# Substitutions in a minibinder against an Anaerococcus DUF4256 domain-containing protein

The starting design is a 94-residue minibinder that lays its second strand alongside a strand of its target, a DUF4256 domain-containing protein from Anaerococcus. Every structure here is modelled, and each verdict on binding is computed from the interface rather than measured.

Target sequence: MENHDKEFIDKLEKRFKENMDRHPSIKWDFVKSSILNDPDLYDAIYAMEETGGEPDLVDLEIFKGLVYVDLADKSPTGRRSLCYDKKARQARKENPPASSVEEEIGEFGIKLLSEDKYIALAEIATFDTKTTSWIKTPEDIRAKGGALFAGRRFDRVFVYYNSPESYYKDRGFRVYIQI

Starting binder: GPDDNPIVAIDVESESKALREKILEEVVAWRDRLLAEGEFTAEDFGVMVSRQPGSAIILIELLKPNEKLLQKGIDLAERLQKKYGPKIVTWRVA

Predicted structure:
Amino acid sequence: MENHDKEFIDKLEKRFKENMDRHPSIKWDFVKSSILNDPDLYDAIYAMEETGGEPDLVDLEIFKGLVYVDLADKSPTGRRSLCYDKKARQARKENPPASSVEEEIGEFGIKLLSEDKYIALAEIATFDTKTTSWIKTPEDIRAKGGALFAGRRFDRVFVYYNSPESYYKDRGFRVYIQI
Amino acid sequence: GPDDNPIVAIDVESESKALREKILEEVVAWRDRLLAEGEFTAEDFGVMVSRQPGSAIILIELLKPNEKLLQKGIDLAERLQKKYGPKIVTWRVA
């Protein structure tokens, strides 16, 4: 294993072992083997980390299996200032961002958190206390010109919609991938 | 702290779901009117809601400091409280 790969895997191991309540009965050797034997999984987790996320393993029933999910305290710095999707990005008359949330998640089997998954994660970790995250927008809401975002204020999760064309320096997105 | 976004928080207490949603619609209409006037954009402020049985909390969050916009949010909260009464609507700046 190359030195940079070892540093990355060691970082994931440290985070995993420091947060055992997220995956109480899961052994790191199983997780490590899964990551190292699946190049697409490896690349997805690496991309989460490189863009400013803090991916960790989560064993919650709502995911119907084990997932790696971004649980950084603040919306990842490398994933902010994006509008919701390609259509919204191309529709902007001024200052279009270089990319959009859905364009960024179209690879490696990664998925945007839905509202219910975001809320479930918020019960086991504190995040987005000063940021917000775009979340998976149901098709009917998107068809009516909205896109959903969520955040934590007053120790509660708040959800609403904004135009999919909007973006903001402290609004990002969070992703997960099945392992 | 000084780096936190200013928030006008509007607490709505009513067993009537229809009334809670009507008050939310009034906040959204206010937001939409401000956006249509063109002085402010969706990148200046946002509206968010947390719903629970018997209550809702509606947030007007300024995404950057703006005293004029903050006062407009306060004015709305005061109008809502006067319209619906202090048992149904309370508000604060955070």

Binder Val49 and target Val159 pair through their backbones. Nearby, binder Ile7, Met48, Ile57 and Leu59 cover an aromatic patch formed by target Phe149, Phe154 and Phe158, while Leu24 and Val28 on the binder's first helix meet target Tyr160. Salt bridges link binder Asp4, Glu43 and Glu61 to target Lys130, Arg92 and Arg153, respectively.

Each design adds binder substitutions to the incumbent, the best design so far, and is compared with it. Substitutions carry forward only when their design becomes the incumbent.

## 1. p.Glu61Tyr

With p.Glu61Tyr, predicted binding is greatly reduced. Glu61, on the binder's third strand, forms a salt bridge with target Arg153 that a neutral tyrosine cannot make. The new complex cannot be modelled reliably, so the lost charge and added bulk are only likely causes.

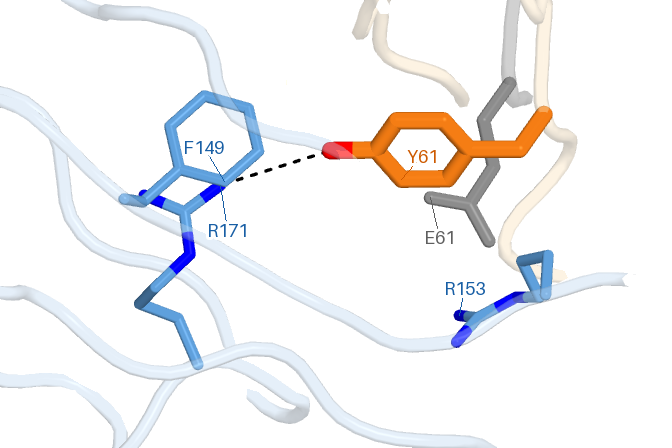
Binder p.Glu61Tyr, with the old side chain gray, the new one orange, and target Phe149, Arg153 and Arg171 blue. Each close-up shows one of several predicted models, with close polar atoms joined by dashes; the text goes by what most predictions agree on, which may be fewer bonds.

## 2. p.Ala42Leu and p.Met48Glu

The pair p.Ala42Leu and p.Met48Glu comes out far behind in the prediction. Binder loop residue Ala42 only grazes target Asn162 and Ser166, whereas binder Met48 rests against target Phe149 and Phe158. No dependable arrangement emerges for the variant. Burying a charge against aromatic rings is plausibly costly, although neither substitution is tested alone.

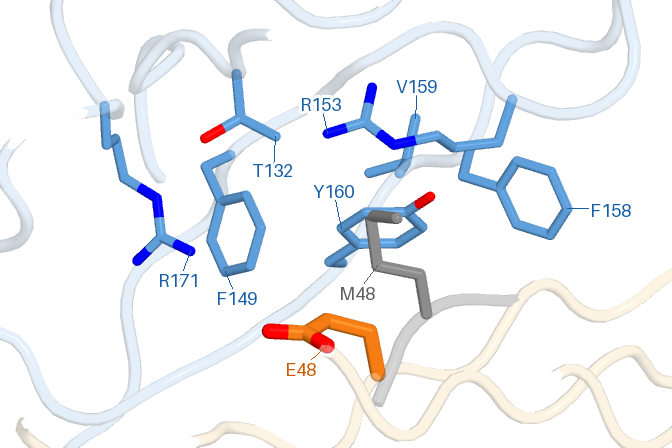
Binder p.Met48Glu among target Phe149, Arg153, Phe158 and Tyr160.

## 3. p.Ile7Glu and p.Val47Leu

Predicted binding is much weaker with p.Ile7Glu and p.Val47Leu. In the incumbent, Ile7 on the first strand lies against target Arg153 and Phe154, and binder Val47 has marginal contact with target Phe149 and Tyr160. The variant's placement is uncertain. Glutamate may suit the aromatic patch poorly, or leucine may support the strand less well than β-branched valine.

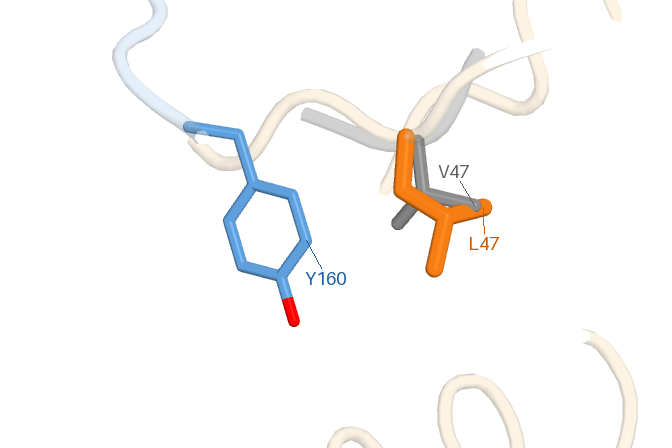
Binder p.Val47Leu beside target Tyr160.

## 4. p.Gly46Met

The substitution p.Gly46Met greatly improves predicted binding, and this design becomes the incumbent. Gly46, on the binder's second strand, has no lasting contact with the target, whereas methionine reaches target Thr132 and Phe149. Its flexible, nonpolar side chain probably fills unused space and extends the hydrophobic interface.

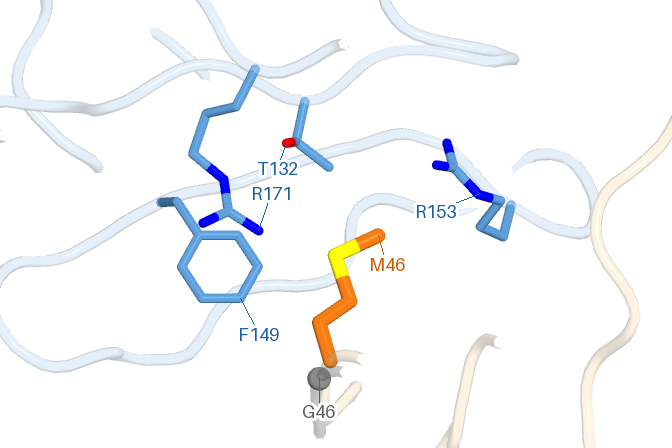
Binder p.Gly46Met with target Thr132, Phe149, Arg153 and Arg171.

## 5. p.Val28Leu

The p.Val28Leu design scores far below the incumbent in the prediction. Both valine and leucine at this helix position touch target Tyr160, so the contacts do not explain the loss. The space between helix and target may be too tight for the longer side chain.

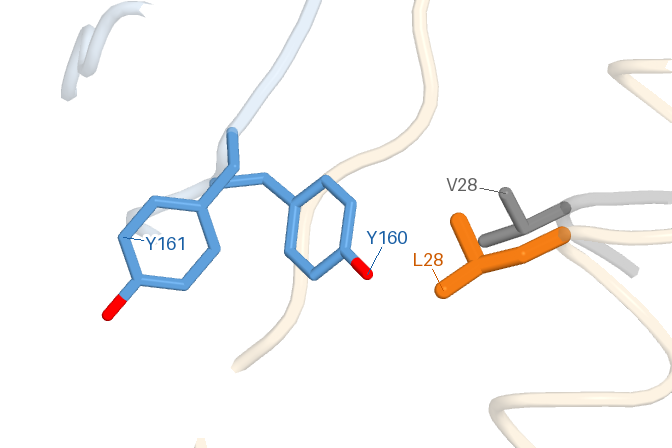
Binder p.Val28Leu next to target Tyr160 and Tyr161.

## 6. p.Ile57Gln and p.Leu63Tyr

Together, p.Ile57Gln and p.Leu63Tyr sharply reduce predicted binding. On the binder's third strand, Gln57 keeps isoleucine's contact with target Phe158 but loses that with target Arg156. Binder loop residue Tyr63 still meets target Tyr168, though the backbone hydrogen bond to it now comes from binder Ala42. Binder Arg31 also loses a hydrogen bond to the backbone of target Tyr161. Either substitution could be responsible.

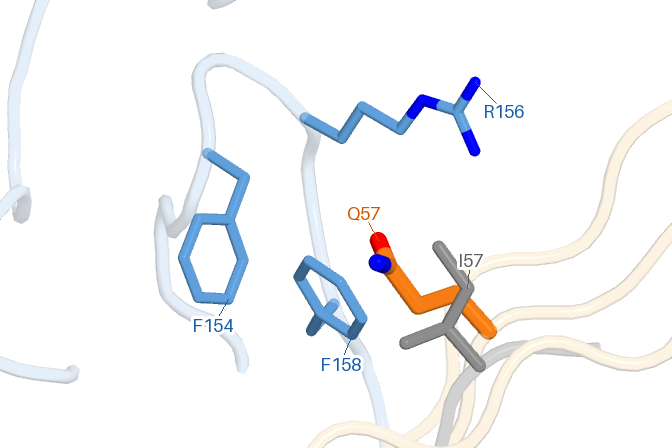
Binder p.Ile57Gln with target Phe154, Arg156 and Phe158.

## 7. p.Asp3Asn and p.Gln52Ile

Combining p.Asp3Asn with p.Gln52Ile gives weaker predicted binding. Binder loop position 3 makes no persistent target contact in either form. Binder Gln52, on the second strand, lies along target Arg156 and hydrogen-bonds to it, while isoleucine scarcely reaches it. That lost polar contact is the likelier cause, though it is not isolated.

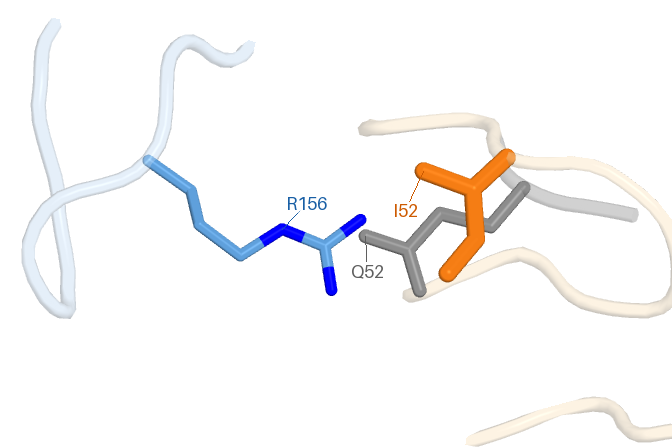
Binder p.Gln52Ile near target Arg156.

## 8. p.Leu63Asp

Predicted binding is essentially unchanged by p.Leu63Asp, and the incumbent stays. Binder Leu63 leans on target Tyr168 and hydrogen-bonds to it through the backbone. Aspartate instead makes a backbone hydrogen bond and a salt bridge with target Lys169, while the backbone of binder Ala42 takes up target Tyr168. The loop appears to exchange contacts of similar worth.

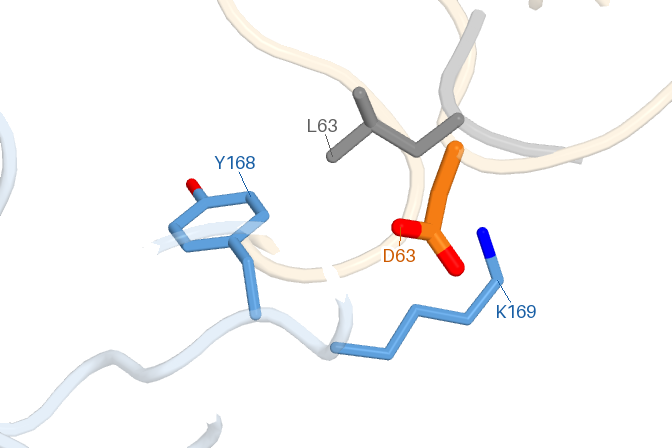
Binder p.Leu63Asp with target Tyr168 and Lys169.

## 9. p.Ile7Tyr and p.Leu24Trp

The design with p.Ile7Tyr and p.Leu24Trp comes out about level in the prediction and is not kept. Binder Tyr7 preserves the contact with target Phe154. On the binder helix, Trp24 and Val28 meet target Tyr161 in place of Tyr160. Binder Arg31 trades its hydrogen bond for packing against target Tyr161 and Asn162, and binder Asp4 loses its salt bridge. The interface seems to absorb the larger rings by rearranging.

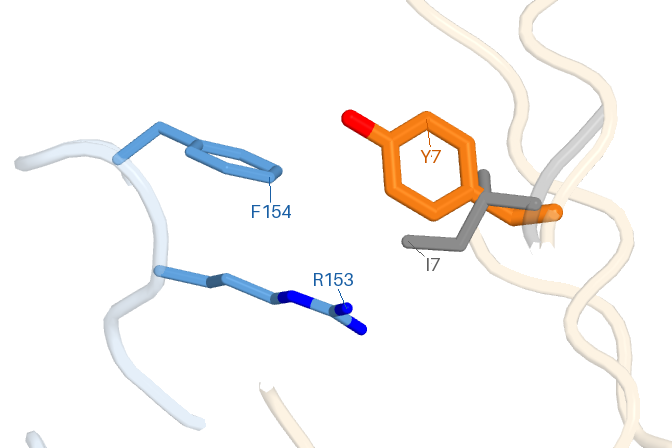
Binder p.Ile7Tyr with target Arg153 and Phe154, the old binder superimposed on the new pose.

## 10. p.Val49Ser

With p.Val49Ser, the design falls far behind in the prediction. Binder Ser49 keeps the backbone hydrogen bond with target Val159 but lacks valine's contact with target Tyr160. Strand pairing alone thus appears insufficient, and a small polar side chain probably covers the ring poorly.

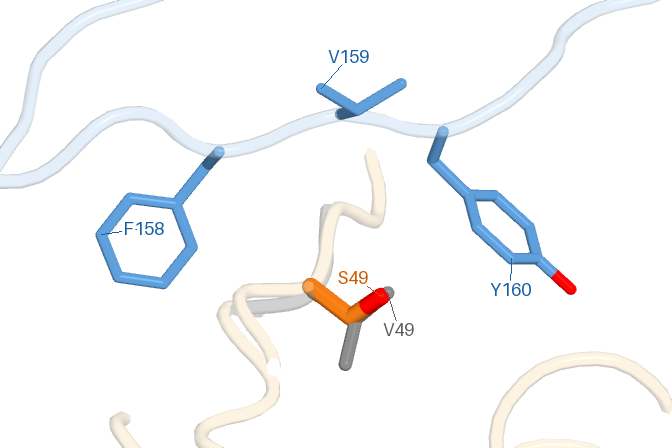
Binder p.Val49Ser alongside target Phe158, Val159 and Tyr160.

## 11. p.Glu61Asp

The substitution p.Glu61Asp makes predicted binding much weaker. The salt bridge with target Arg153 survives, and binder Ile7 even gains contact with that arginine, so the contacts leave the result unexplained. Aspartate is one methylene shorter and may form the bridge only with poorer geometry.

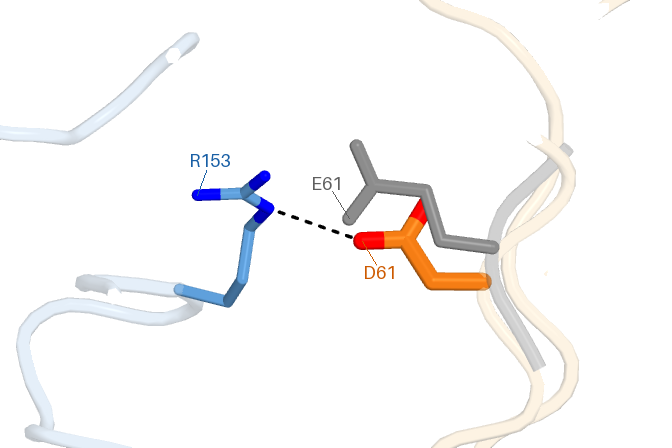
Binder p.Glu61Asp with target Arg153.

## 12. p.Val49Pro and p.Gln52Glu

Predicted binding is reduced by p.Val49Pro with p.Gln52Glu. Binder Pro49 still touches target Tyr160 but has no amide hydrogen, and the backbone bond with target Val159 disappears. So does the bond from binder Ser50 to the backbone of target Val157. Gains include salt bridges from binder Glu52 to target Arg156 and from binder Arg51 to target Glu115, which apparently fail to offset the disrupted pairing.

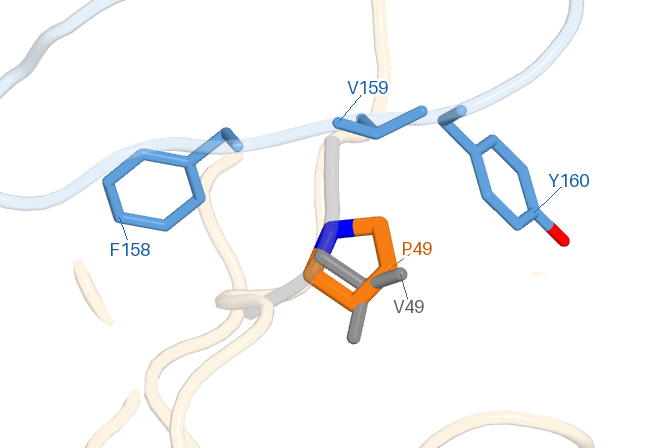
Binder p.Val49Pro alongside target Phe158, Val159 and Tyr160.

## 13. p.Ala42Glu and p.Ile57Thr

The pair p.Ala42Glu and p.Ile57Thr comes out ahead in the prediction and joins p.Gly46Met in the new incumbent. Where binder Ala42 only brushes target Ser166, glutamate nestles against target Asn162 and Ser163, hydrogen-bonds to both, and bonds through its backbone to target Tyr168. Binder Thr57 stays against target Phe158 and replaces nonpolar contact with target Arg156 by a hydrogen bond. Binder Val47 also settles against target Tyr160. Both new side chains plausibly suit their polar neighbours, and the credit cannot be divided.

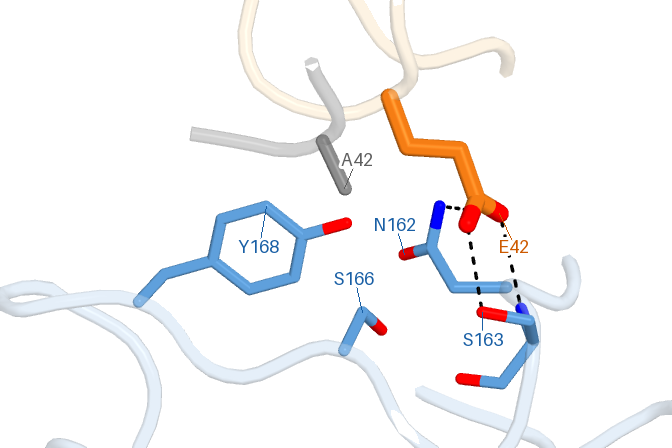
Binder p.Ala42Glu with target Asn162, Ser163, Ser166 and Tyr168.

## 14. p.Val49Ala and p.Leu59Tyr

With p.Val49Ala and p.Leu59Tyr, predicted binding drops steeply. In the incumbent, Val49 covers target Tyr160, and Leu59 on the third strand sits among target Arg153, Phe154 and Phe158. Alanine may be too small and tyrosine too large, but the variant yields no trustworthy complex in which to check either idea.

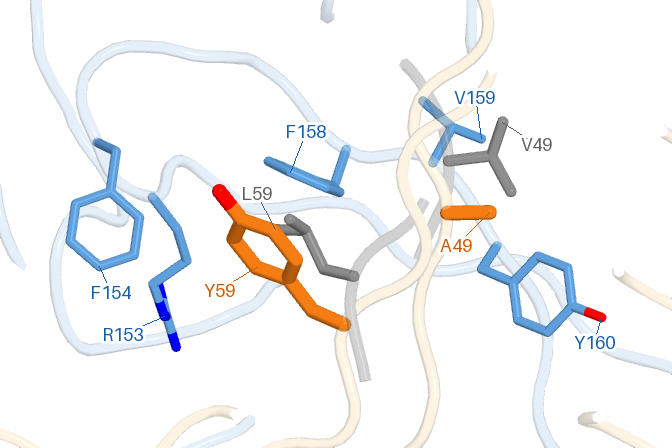
Binder p.Leu59Tyr and p.Val49Ala with target Arg153, Phe154, Phe158, Val159 and Tyr160.

## 15. p.Ser50Tyr

In the prediction, p.Ser50Tyr scores below the incumbent. On the binder's second strand, tyrosine keeps the contact with target Phe158 and adds target Arg156, but forfeits serine's hydrogen bond to the backbone of target Val157. Binder Thr57 also loses its bond to target Arg156, and binder Glu42 its close fit against target Ser163. A small hydroxyl side chain seems better suited beside the target backbone.

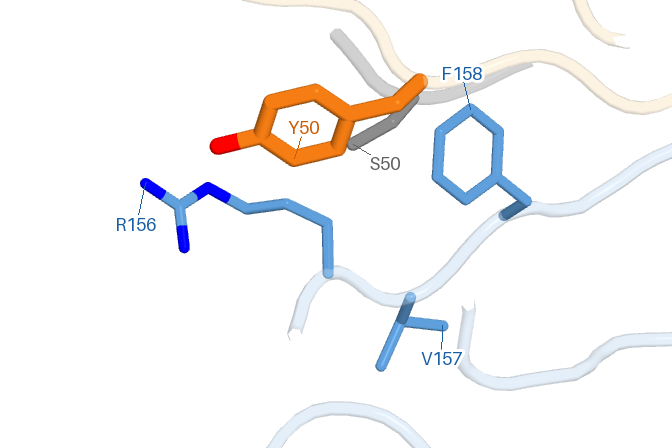
Binder p.Ser50Tyr with target Arg156, Val157 and Phe158.

## 16. p.Met48Trp

The substitution p.Met48Trp leaves predicted binding about the same and is not carried forward. Tryptophan retains methionine's contacts with target Phe149, Arg153 and Phe158 and adds target Thr132, Ala150 and Gly151. However, binder Val47 and Val49 both lose contact with target Tyr160, so the gains and losses may cancel.

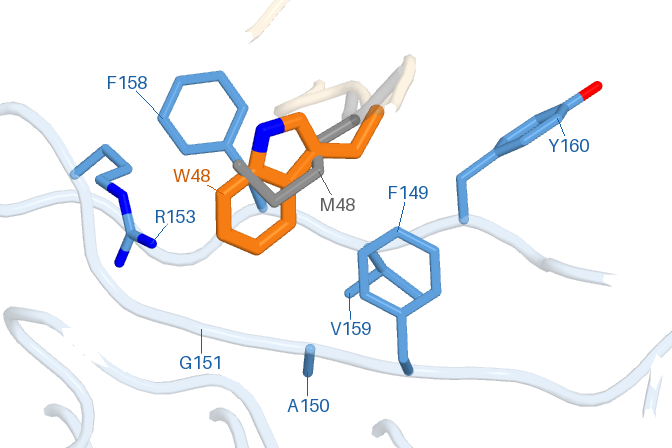
Binder p.Met48Trp among target Phe149, Ala150, Gly151, Arg153, Phe158 and Tyr160.

## The final design and what the predictions favor

The best design overall is design 13, which carries p.Ala42Glu, p.Gly46Met and p.Ile57Thr. Its interface is modelled with confidence, and its predicted binding is much stronger than that of the starting design.

Final binder: GPDDNPIVAIDVESESKALREKILEEVVAWRDRLLAEGEFTEEDFMVMVSRQPGSATILIELLKPNEKLLQKGIDLAERLQKKYGPKIVTWRVA

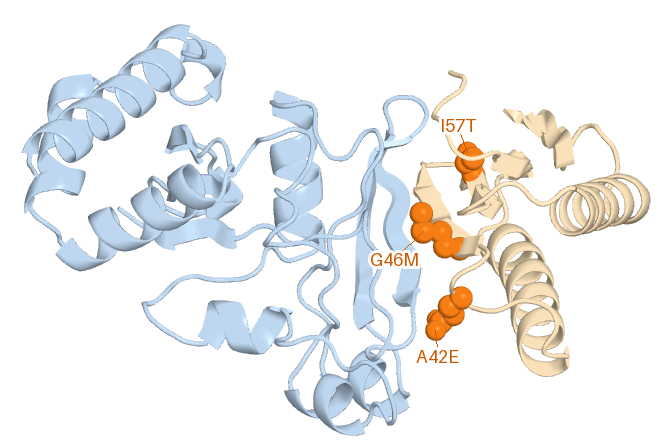
The whole final complex, with the target pale blue, the binder pale orange, and side chains that differ from the start as orange spheres.

The predictions favor a binder strand that pairs with target Val159 and surrounds that pairing with well-fitted nonpolar side chains. Methionine at binder position 46, reaching target Thr132 and Phe149, gives the only gain traced to a single substitution. Binder position 48 accepts methionine or tryptophan over target Phe149 and Phe158. Valine is favored at binder positions 28 and 49, against target Tyr160, while binder Ile7 and Leu59 cover target Phe154.

Around this core, the predictions favor polar groups of the proper reach: binder Glu61 for target Arg153, and binder Ser50 for the backbone of target Val157. Binder Glu42 and Thr57 are favored as a pair, the first bonding to target Asn162 and Ser163 and the second to target Arg156. Aspartate at binder position 63 is tolerated without benefit, as are Tyr7 and Trp24 together.

The single binder substitutions to avoid are leucine at 28, serine at 49, tyrosine at 50, and tyrosine or aspartate at 61. Paired substitutions argue, less directly, against charge on the aromatic patch, proline in the pairing strand, and loss of contact with target Arg156. Even a conservative substitution that keeps its contacts can greatly weaken predicted binding, so side-chain length and shape appear to matter alongside chemical class.